# Redesigning a minibinder against a DUF1476 family protein

The target was a DUF1476 family protein from Acetobacteraceae.

Target sequence: MTQIQTALAADITLHSLEQATAESPRARRNLLIGLWAGRRLGLPEAELPRYALDVMWVDHAEPGDADVIHKLAADFDAAGCCVGDEALRSELTVAQRRAYAETVLHLL

Starting binder: SEIEEERERLKRIFRLLMKSDVGDSPEVQRLVEKLYRLLYESPSVSREEIEEIKREIRELAEMIAQ

Folding the sequences together gives this model.
């Protein structure tokens, strides 16, 4: 079981997800984009960790970002939010750069 | 040893920087080249050299994470 899978077996908190993703830039990217998207969707803060985890679950670790983009686009469409594919990909690029930098800082 | 542990940590960081889109900028490329020389072209590494490169990595990563 990974640290992410362990978080699923307990009450999900932002702290537990931050700990579980500290050494994986891809997992951390998905945490960051999930938090951003959850806030943009208007979810209460208490629901953000679960939403971010749902984003992590759709990432099948294959090349490209299609599964994550598809989920976010579908969720924004269902909520009536005007967030297009270009904006989603731009935010994912920002999240990826930040995730790598934060992983490097954690490893120092 | 402490220096060996630091070298292994820096090797892991080197591999992360080689794989990331973060590595597209000239500043990151210069740091990656400096890391490569320190880790693989030098027969020994001083504590001072390790502390200097750690500071450079931290400064760059903090700027990117903003």
């Amino acid at each position: 079981m990974t640290q992410i899978q362990t978080a699923l077996a307990a009450d999900i908190t932002l702290h537990s997800l931050e700990q579980a993703t500290a050494e994986s830039p891809r997992a951390r990217r998905n945490l960051l984009i999930g938090l951003w998207a959850g806030r943009r969707l208007g979810l209460p803060e208490a629901e953000l960790p679960r939403y971010a985890l749902d984003v992590m679950w759709v990432d099948h670790a294959e090349p490209g970002d299609a599964d994550v983009i598809h989920k976010l686009a579908a969720d924004f469409d269902a909520a009536g939010c005007c967030v297009g594919d270009e904006a989603l990909r731009s935010e994912l690029t920002v999240a990826q750069r930040r995730a790598y930098a934060e992983t490097v800082l954690h490893l120092l | 040893s402490e220096i060996e542990e630091e070298r292994e940590r820096l090797k892991r960081i080197f591999r992360l920087l080689m794989k990331s889109d973060v590595g597209d900028s000239p500043e990151v490329q210069r740091l990656v080249e400096k890391l490569y020389r320190l880790l693989y072209e030098s027969p020994s590494v001083s504590r001072e050299e390790i502390e200097e490169i750690k500071r450079e990595i931290r400064e760059l990563a903090e700027m990117i994470a903003q």

All structures and outcomes here were computed, not measured.

## Ser20Pro/Ala65Asp

Ser20Pro/Ala65Asp came out behind the starting design in the prediction. The binder's loop residue 20 lost its packing against target Tyr100. On helix 3, Asp65 traded a backbone hydrogen bond to target Arg98 for a salt bridge, but sat near the target's Glu102, where repulsion may have offset the gain.

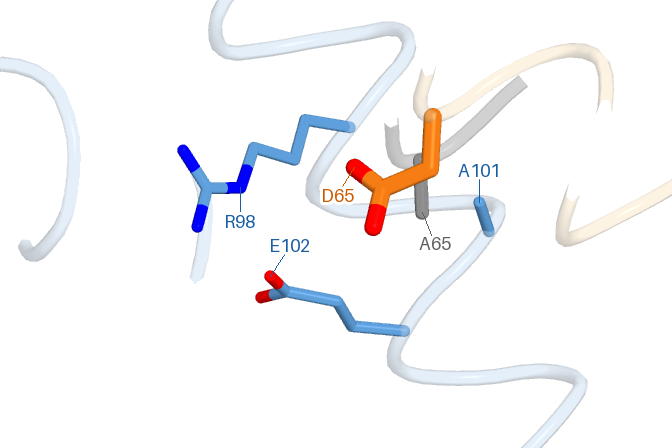
Ala65Asp beside target Arg98 and Glu102, with the old side chain gray, the new one orange and target residues blue. Here and below, any dashes link polar atoms that lie close in one sampled model; the description keeps to bonds found in a majority of the models.

## Leu17Phe/Asp21Gln/Ala61Leu/Glu62Arg

With Leu17Phe/Asp21Gln/Ala61Leu/Glu62Arg, the modelled interface deteriorated sharply. The binder's Phe17 reached target Tyr100 and Leu61 added target Val104, but binder residues 58 and 62 both lost target Leu105. The extra bulk may have kept the helices from seating closely.

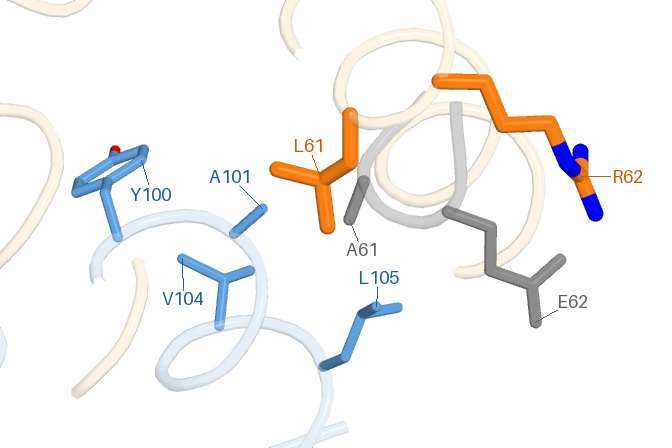
Ala61Leu/Glu62Arg near target Ala101, Val104 and Leu105.

## Lys54Arg/Ile57Thr

Lys54Arg/Ile57Thr was predicted to strengthen binding and became the working design. Both helix 3 positions still packed against target Leu108, while the binder's Ala61 gained target Val104 and its Gln66 made a backbone hydrogen bond to target Arg98. The smaller threonine perhaps let the helix settle closer, though neither substitution was tested alone.

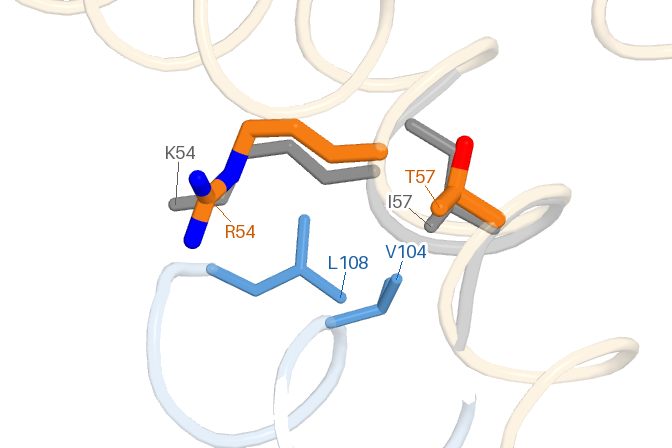
Lys54Arg/Ile57Thr with target Val104 and Leu108.

## Val22Tyr/Ser25Met

Val22Tyr/Ser25Met was predicted to be harmful. In the binder's loop, Tyr22 made new contacts, lying against target Arg97 and Tyr100 and hydrogen bonding to the Arg97 backbone; Met25 found no stable partner. On helix 1, however, Arg9 lost target Leu107 and Leu108 and Ile13 lost target Val104, which may have outweighed the gains.

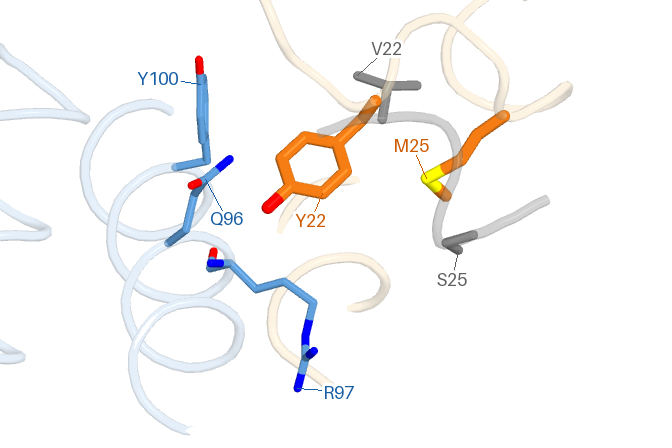
Val22Tyr/Ser25Met with target Arg97 and Tyr100.

## Arg9His/Asp24Leu

Arg9His/Asp24Leu fell behind the working design in the prediction. Binder His9 hydrogen bonded to the backbone of target Leu107 but gave up arginine's packing on Leu107 and Leu108. The binder's Arg54 also slipped off Leu108, suggesting a looser hold on the target's tail. Loop position 24 made no lasting contact either way.

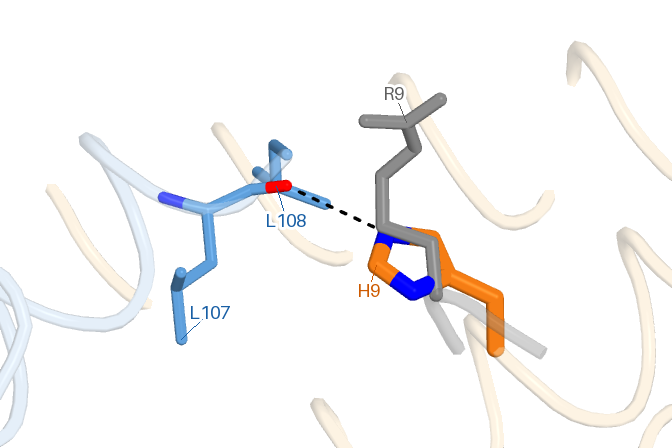
Arg9His beside target Leu107 and Leu108.

## Ile13Lys/Leu17Ser/Arg54Gln/Ile64Leu

Ile13Lys/Leu17Ser/Arg54Gln/Ile64Leu came out far behind, and the binder could not be placed with confidence. Its Ile13 had covered target Val104, Leu107 and Leu108, with Leu17 also on Val104. Offering charged and polar side chains to that greasy patch was a plausible cause, but there were no reliable contacts to confirm it.

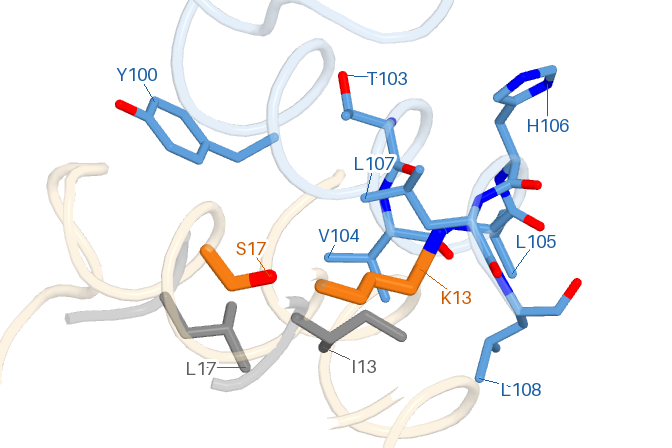
Ile13Lys/Leu17Ser laid onto the earlier design's pose, near target Val104, Leu107 and Leu108.

## Arg9Leu/Arg54Tyr

Arg9Leu/Arg54Tyr was predicted to weaken binding greatly. Binder Leu9 kept target Leu107 but lost Leu108, Tyr54 stayed on Leu108, and Ile13 lost Leu107. These shifts seemed modest for such a drop. The removal of positive charge near the target's C-terminus might also have mattered.

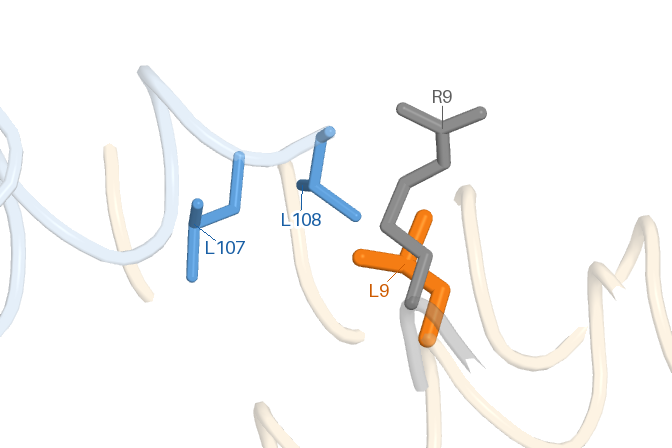
Arg9Leu next to target Leu107 and Leu108.

## Arg54Leu/Arg58Met

The modelled interface deteriorated badly with Arg54Leu/Arg58Met. Both new binder side chains packed on target Leu108, as the arginines had, so the contacts did not explain the result. Leu108 ends the modelled chain, and its terminal carboxylate may favor positive neighbors, although no salt bridge to it was seen.

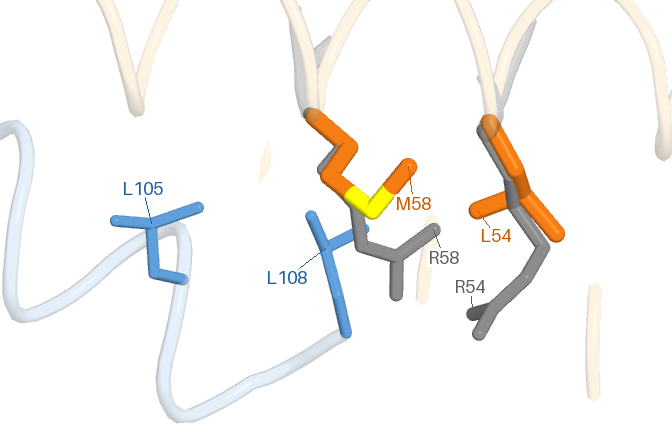
Arg54Leu/Arg58Met beside target Leu105 and Leu108.

## Arg12Ala/Ile64Tyr

Arg12Ala/Ile64Tyr was predicted to be harmless but no improvement, so the working design stayed. Binder Ala12 only grazed target Leu107, and Tyr64 only brushed target Arg97, Arg98 and Ala101. The original side chains had packed more firmly, which suggested that this packing was dispensable.

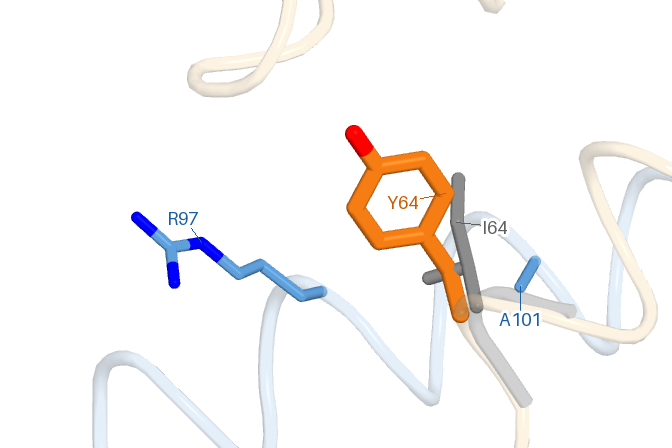
Ile64Tyr near target Arg97 and Ala101.

## Ile13Leu/Asp24Asn/Glu62Thr/Ile64Trp

The prediction put Ile13Leu/Asp24Asn/Glu62Thr/Ile64Trp far behind. The binder's Trp64 spread over target Tyr100, Ala101 and Val104, but Thr62 hardly reached target Leu105. Binder Leu13 held only Val104, and both it and Arg9 lost target Leu107 and Leu108. Contact with a large ring apparently could not make up for releasing the target's tail.

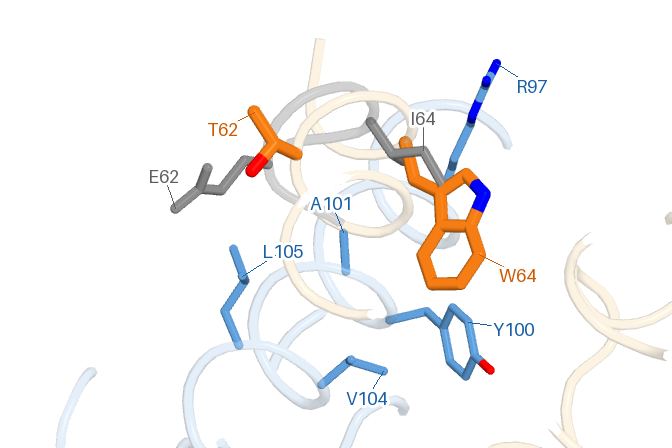
Glu62Thr/Ile64Trp with target Tyr100, Ala101, Val104 and Leu105.

## Leu16Lys/Thr57Gly

Leu16Lys/Thr57Gly was predicted to be very harmful and yielded no trustworthy binding arrangement. Binder Leu16 had rested on target Pro25 and Leu107, and Thr57 on target Leu108. Lysine probably brought charge into a nonpolar site, while glycine removed a side chain and may have destabilized helix 3.

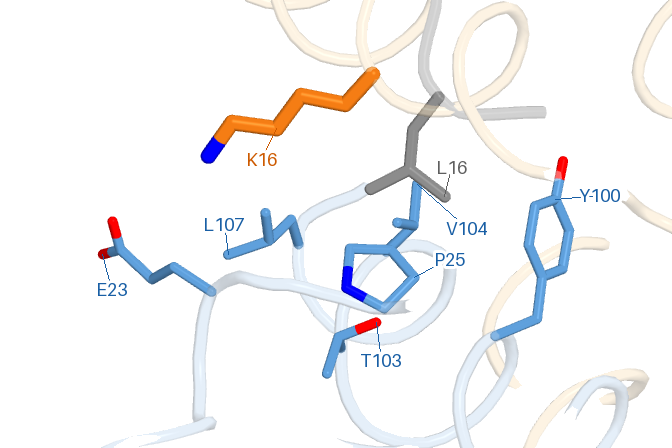
Leu16Lys among target Pro25, Tyr100 and Leu107.

## Leu16Ile/Asp21Pro/Val22Tyr/Ile64Leu

The modelled interface improved with Leu16Ile/Asp21Pro/Val22Tyr/Ile64Leu, which became the working design. Binder Ile16 kept target Pro25 and swapped Leu107 for Tyr100. Pro21 packed on target Arg97 and Tyr100, where aspartate had only skimmed Gln96, and Tyr22 again engaged Arg97. Leu64 kept just a light touch on target Ala101.

Tyr22 had appeared earlier in a losing variant, so its value may depend on its neighbors, perhaps a loop stiffened by proline.

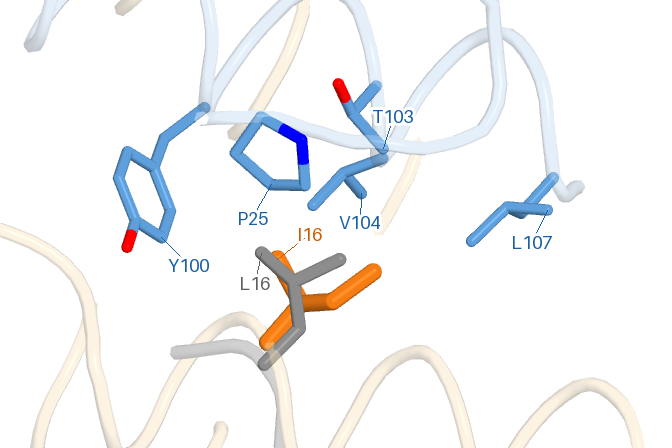
Leu16Ile among target Pro25, Tyr100 and Leu107.

## Arg12Lys/Ser25Met

Arg12Lys/Ser25Met came out ahead in the prediction and was carried forward. Like the arginine before it, binder Lys12 formed a salt bridge with target Glu23 and packed on Leu107; Met25 had no consistent contact. Elsewhere, the binder's Arg9 gained a hydrogen bond to the Leu107 backbone, and Tyr22 reached target Tyr100. Other packing was lost, so the benefit may have come from a subtle reseating.

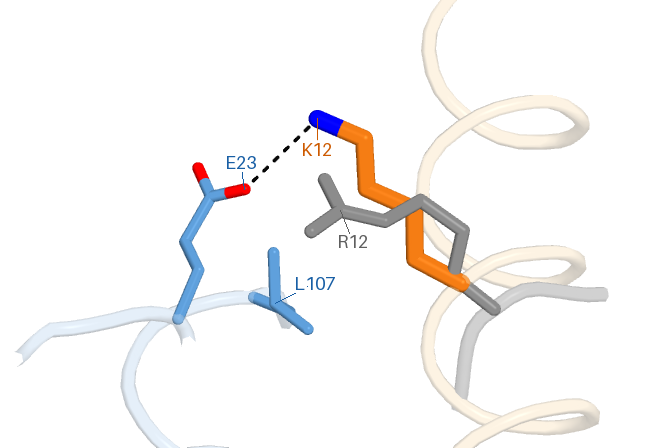
Arg12Lys with target Glu23 and Leu107.

## Arg9Gly/Phe14Tyr

Arg9Gly/Phe14Tyr left the prediction essentially unchanged and was not kept. Binder Gly9 gave up the hydrogen bond and most of the packing with target Leu107, while position 14 stayed out of steady contact. Arg9 therefore looked optional here, a caution against blaming it for earlier losses.

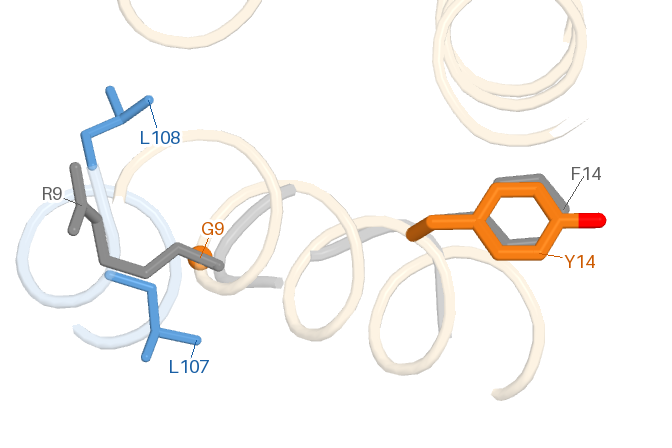
Arg9Gly/Phe14Tyr with target Leu107 and Leu108.

## Leu17Tyr/Ser20Tyr

Leu17Tyr/Ser20Tyr was predicted to weaken binding substantially. The binder's Tyr17 packed more firmly on target Val104, and Tyr20 added target Arg97 to its Tyr100 contact. Yet binder Arg9 and Tyr22 lost their hydrogen bonds to the target backbone, suggesting that the rings disturbed the surrounding fit.

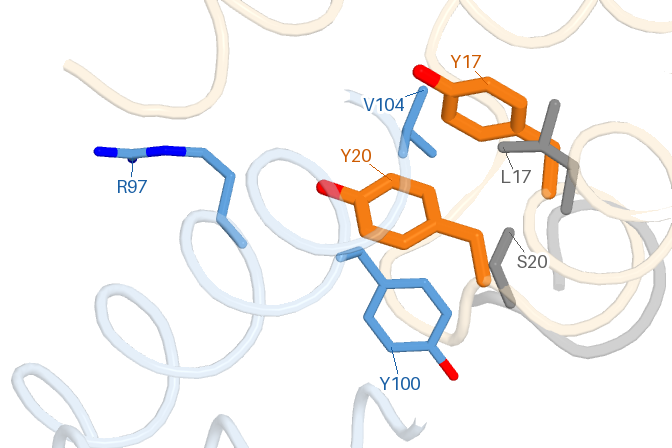
Leu17Tyr/Ser20Tyr against target Arg97, Tyr100 and Val104.

## Pro21Lys/Arg58Tyr/Ala61Gly/Ala65Phe

With Pro21Lys/Arg58Tyr/Ala61Gly/Ala65Phe, the modelled interface deteriorated severely and the binder shifted position. Its Phe65 settled on target Gln96, Arg97 and Tyr100, and Tyr58 kept target Leu105 and Leu108. But Gly61 lost alanine's seat on target Ala101, Val104 and Leu105, and binder residues 16, 20 and 21 all left Tyr100. The new contacts seemed a poor exchange for that cluster.

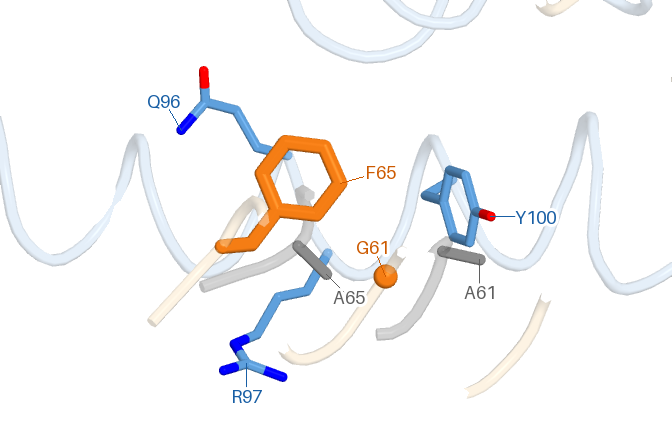
Ala61Gly/Ala65Phe by target Gln96, Arg97 and Tyr100, with the old binder laid onto the new pose.

## Lys12Phe/Ser20Val/Ala61Phe/Ala65Ile

Lys12Phe/Ser20Val/Ala61Phe/Ala65Ile landed well behind in the prediction. Binder Phe12 could not keep the salt bridge to target Glu23, although Ile65 gained packing on target Ala101, Glu102 and Leu105. Val20 and Phe61 touched the same target residues as their predecessors. Crowding at position 61 was possible, but the contacts alone did not account for so large a loss.

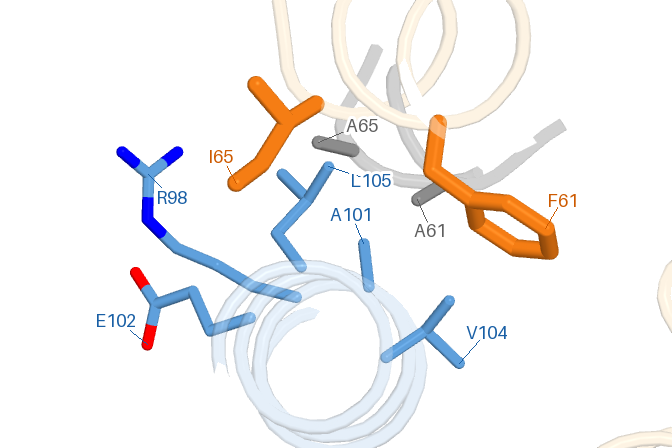
Ala61Phe/Ala65Ile facing target Ala101, Glu102, Val104 and Leu105.

## Arg9Gln/Ile13Ser/Ile16Met/Ala61Val

Arg9Gln/Ile13Ser/Ile16Met/Ala61Val was predicted to be strongly harmful. The binder's Gln9 and Val61 preserved the existing contacts, and Met16 extended to target Thr103, Val104 and Leu107. Ser13, however, replaced isoleucine's packing on target Val104, Leu107 and Leu108 with a hydrogen bond to the Leu107 backbone. Losing that hydrophobic cover was a likely contributor.

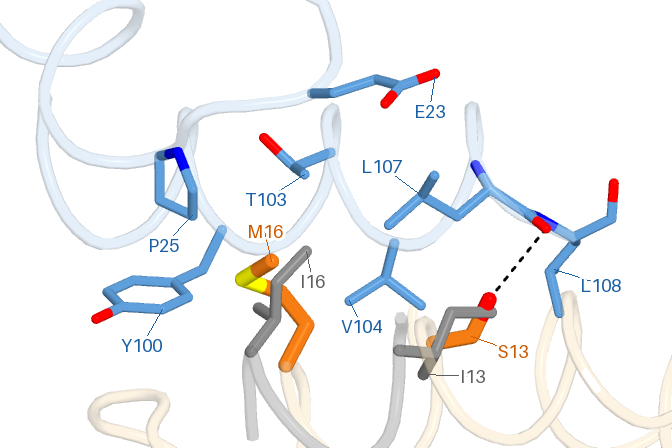
Ile13Ser/Ile16Met near target Pro25, Val104, Leu107 and Leu108.

## What this target wants from a binder

The best design carried Arg12Lys/Leu16Ile/Asp21Pro/Val22Tyr/Ser25Met/Lys54Arg/Ile57Thr/Ile64Leu. It came out far ahead of the start, with a confidently predicted interface.

Final binder: SEIEEERERLKKIFRILMKSPYGDMPEVQRLVEKLYRLLYESPSVSREEIEEIRRETRELAEMLAQ

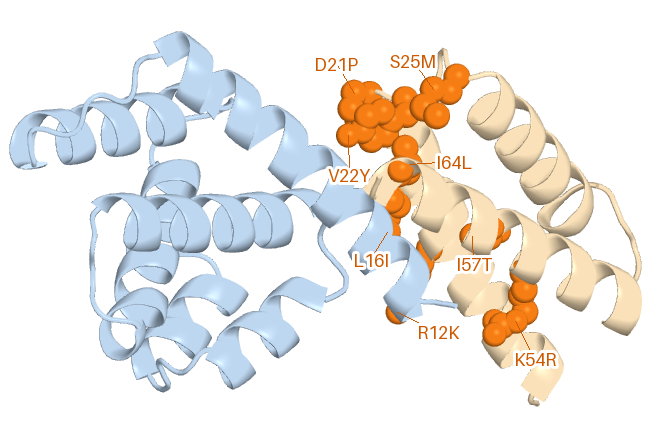
The final complex, with the target pale blue, the binder pale orange and side chains that differ from the start as orange spheres.

The predictions favored close hydrophobic packing along the target's C-terminal helix and tail, though every variant combined substitutions, so individual preferences are inferences. On binder helix 1, that meant Ile13 over target Val104, Leu107 and Leu108, and an aliphatic residue at 16 against target Pro25 and Tyr100. In the loop, a small Ser20 with Pro21 and Tyr22 surrounded Tyr100, with the tyrosine also hydrogen bonding to the target's Arg97 backbone.

On helix 3, the predictions favored alanine at 61, facing target Ala101, Val104 and Leu105, and positive residues at 54 and 58 with a compact Thr57 around target Leu108. Binder Lys12 suited target Glu23, although positions 9, 12 and 64 each tolerated some change.

The predictions argued against polar or charged residues at binder positions 13 and 16, aromatic rings at 17, loss of charge at 54 or 58, and replacing Ala61. Added bulk often made new contacts while the modelled interface as a whole deteriorated.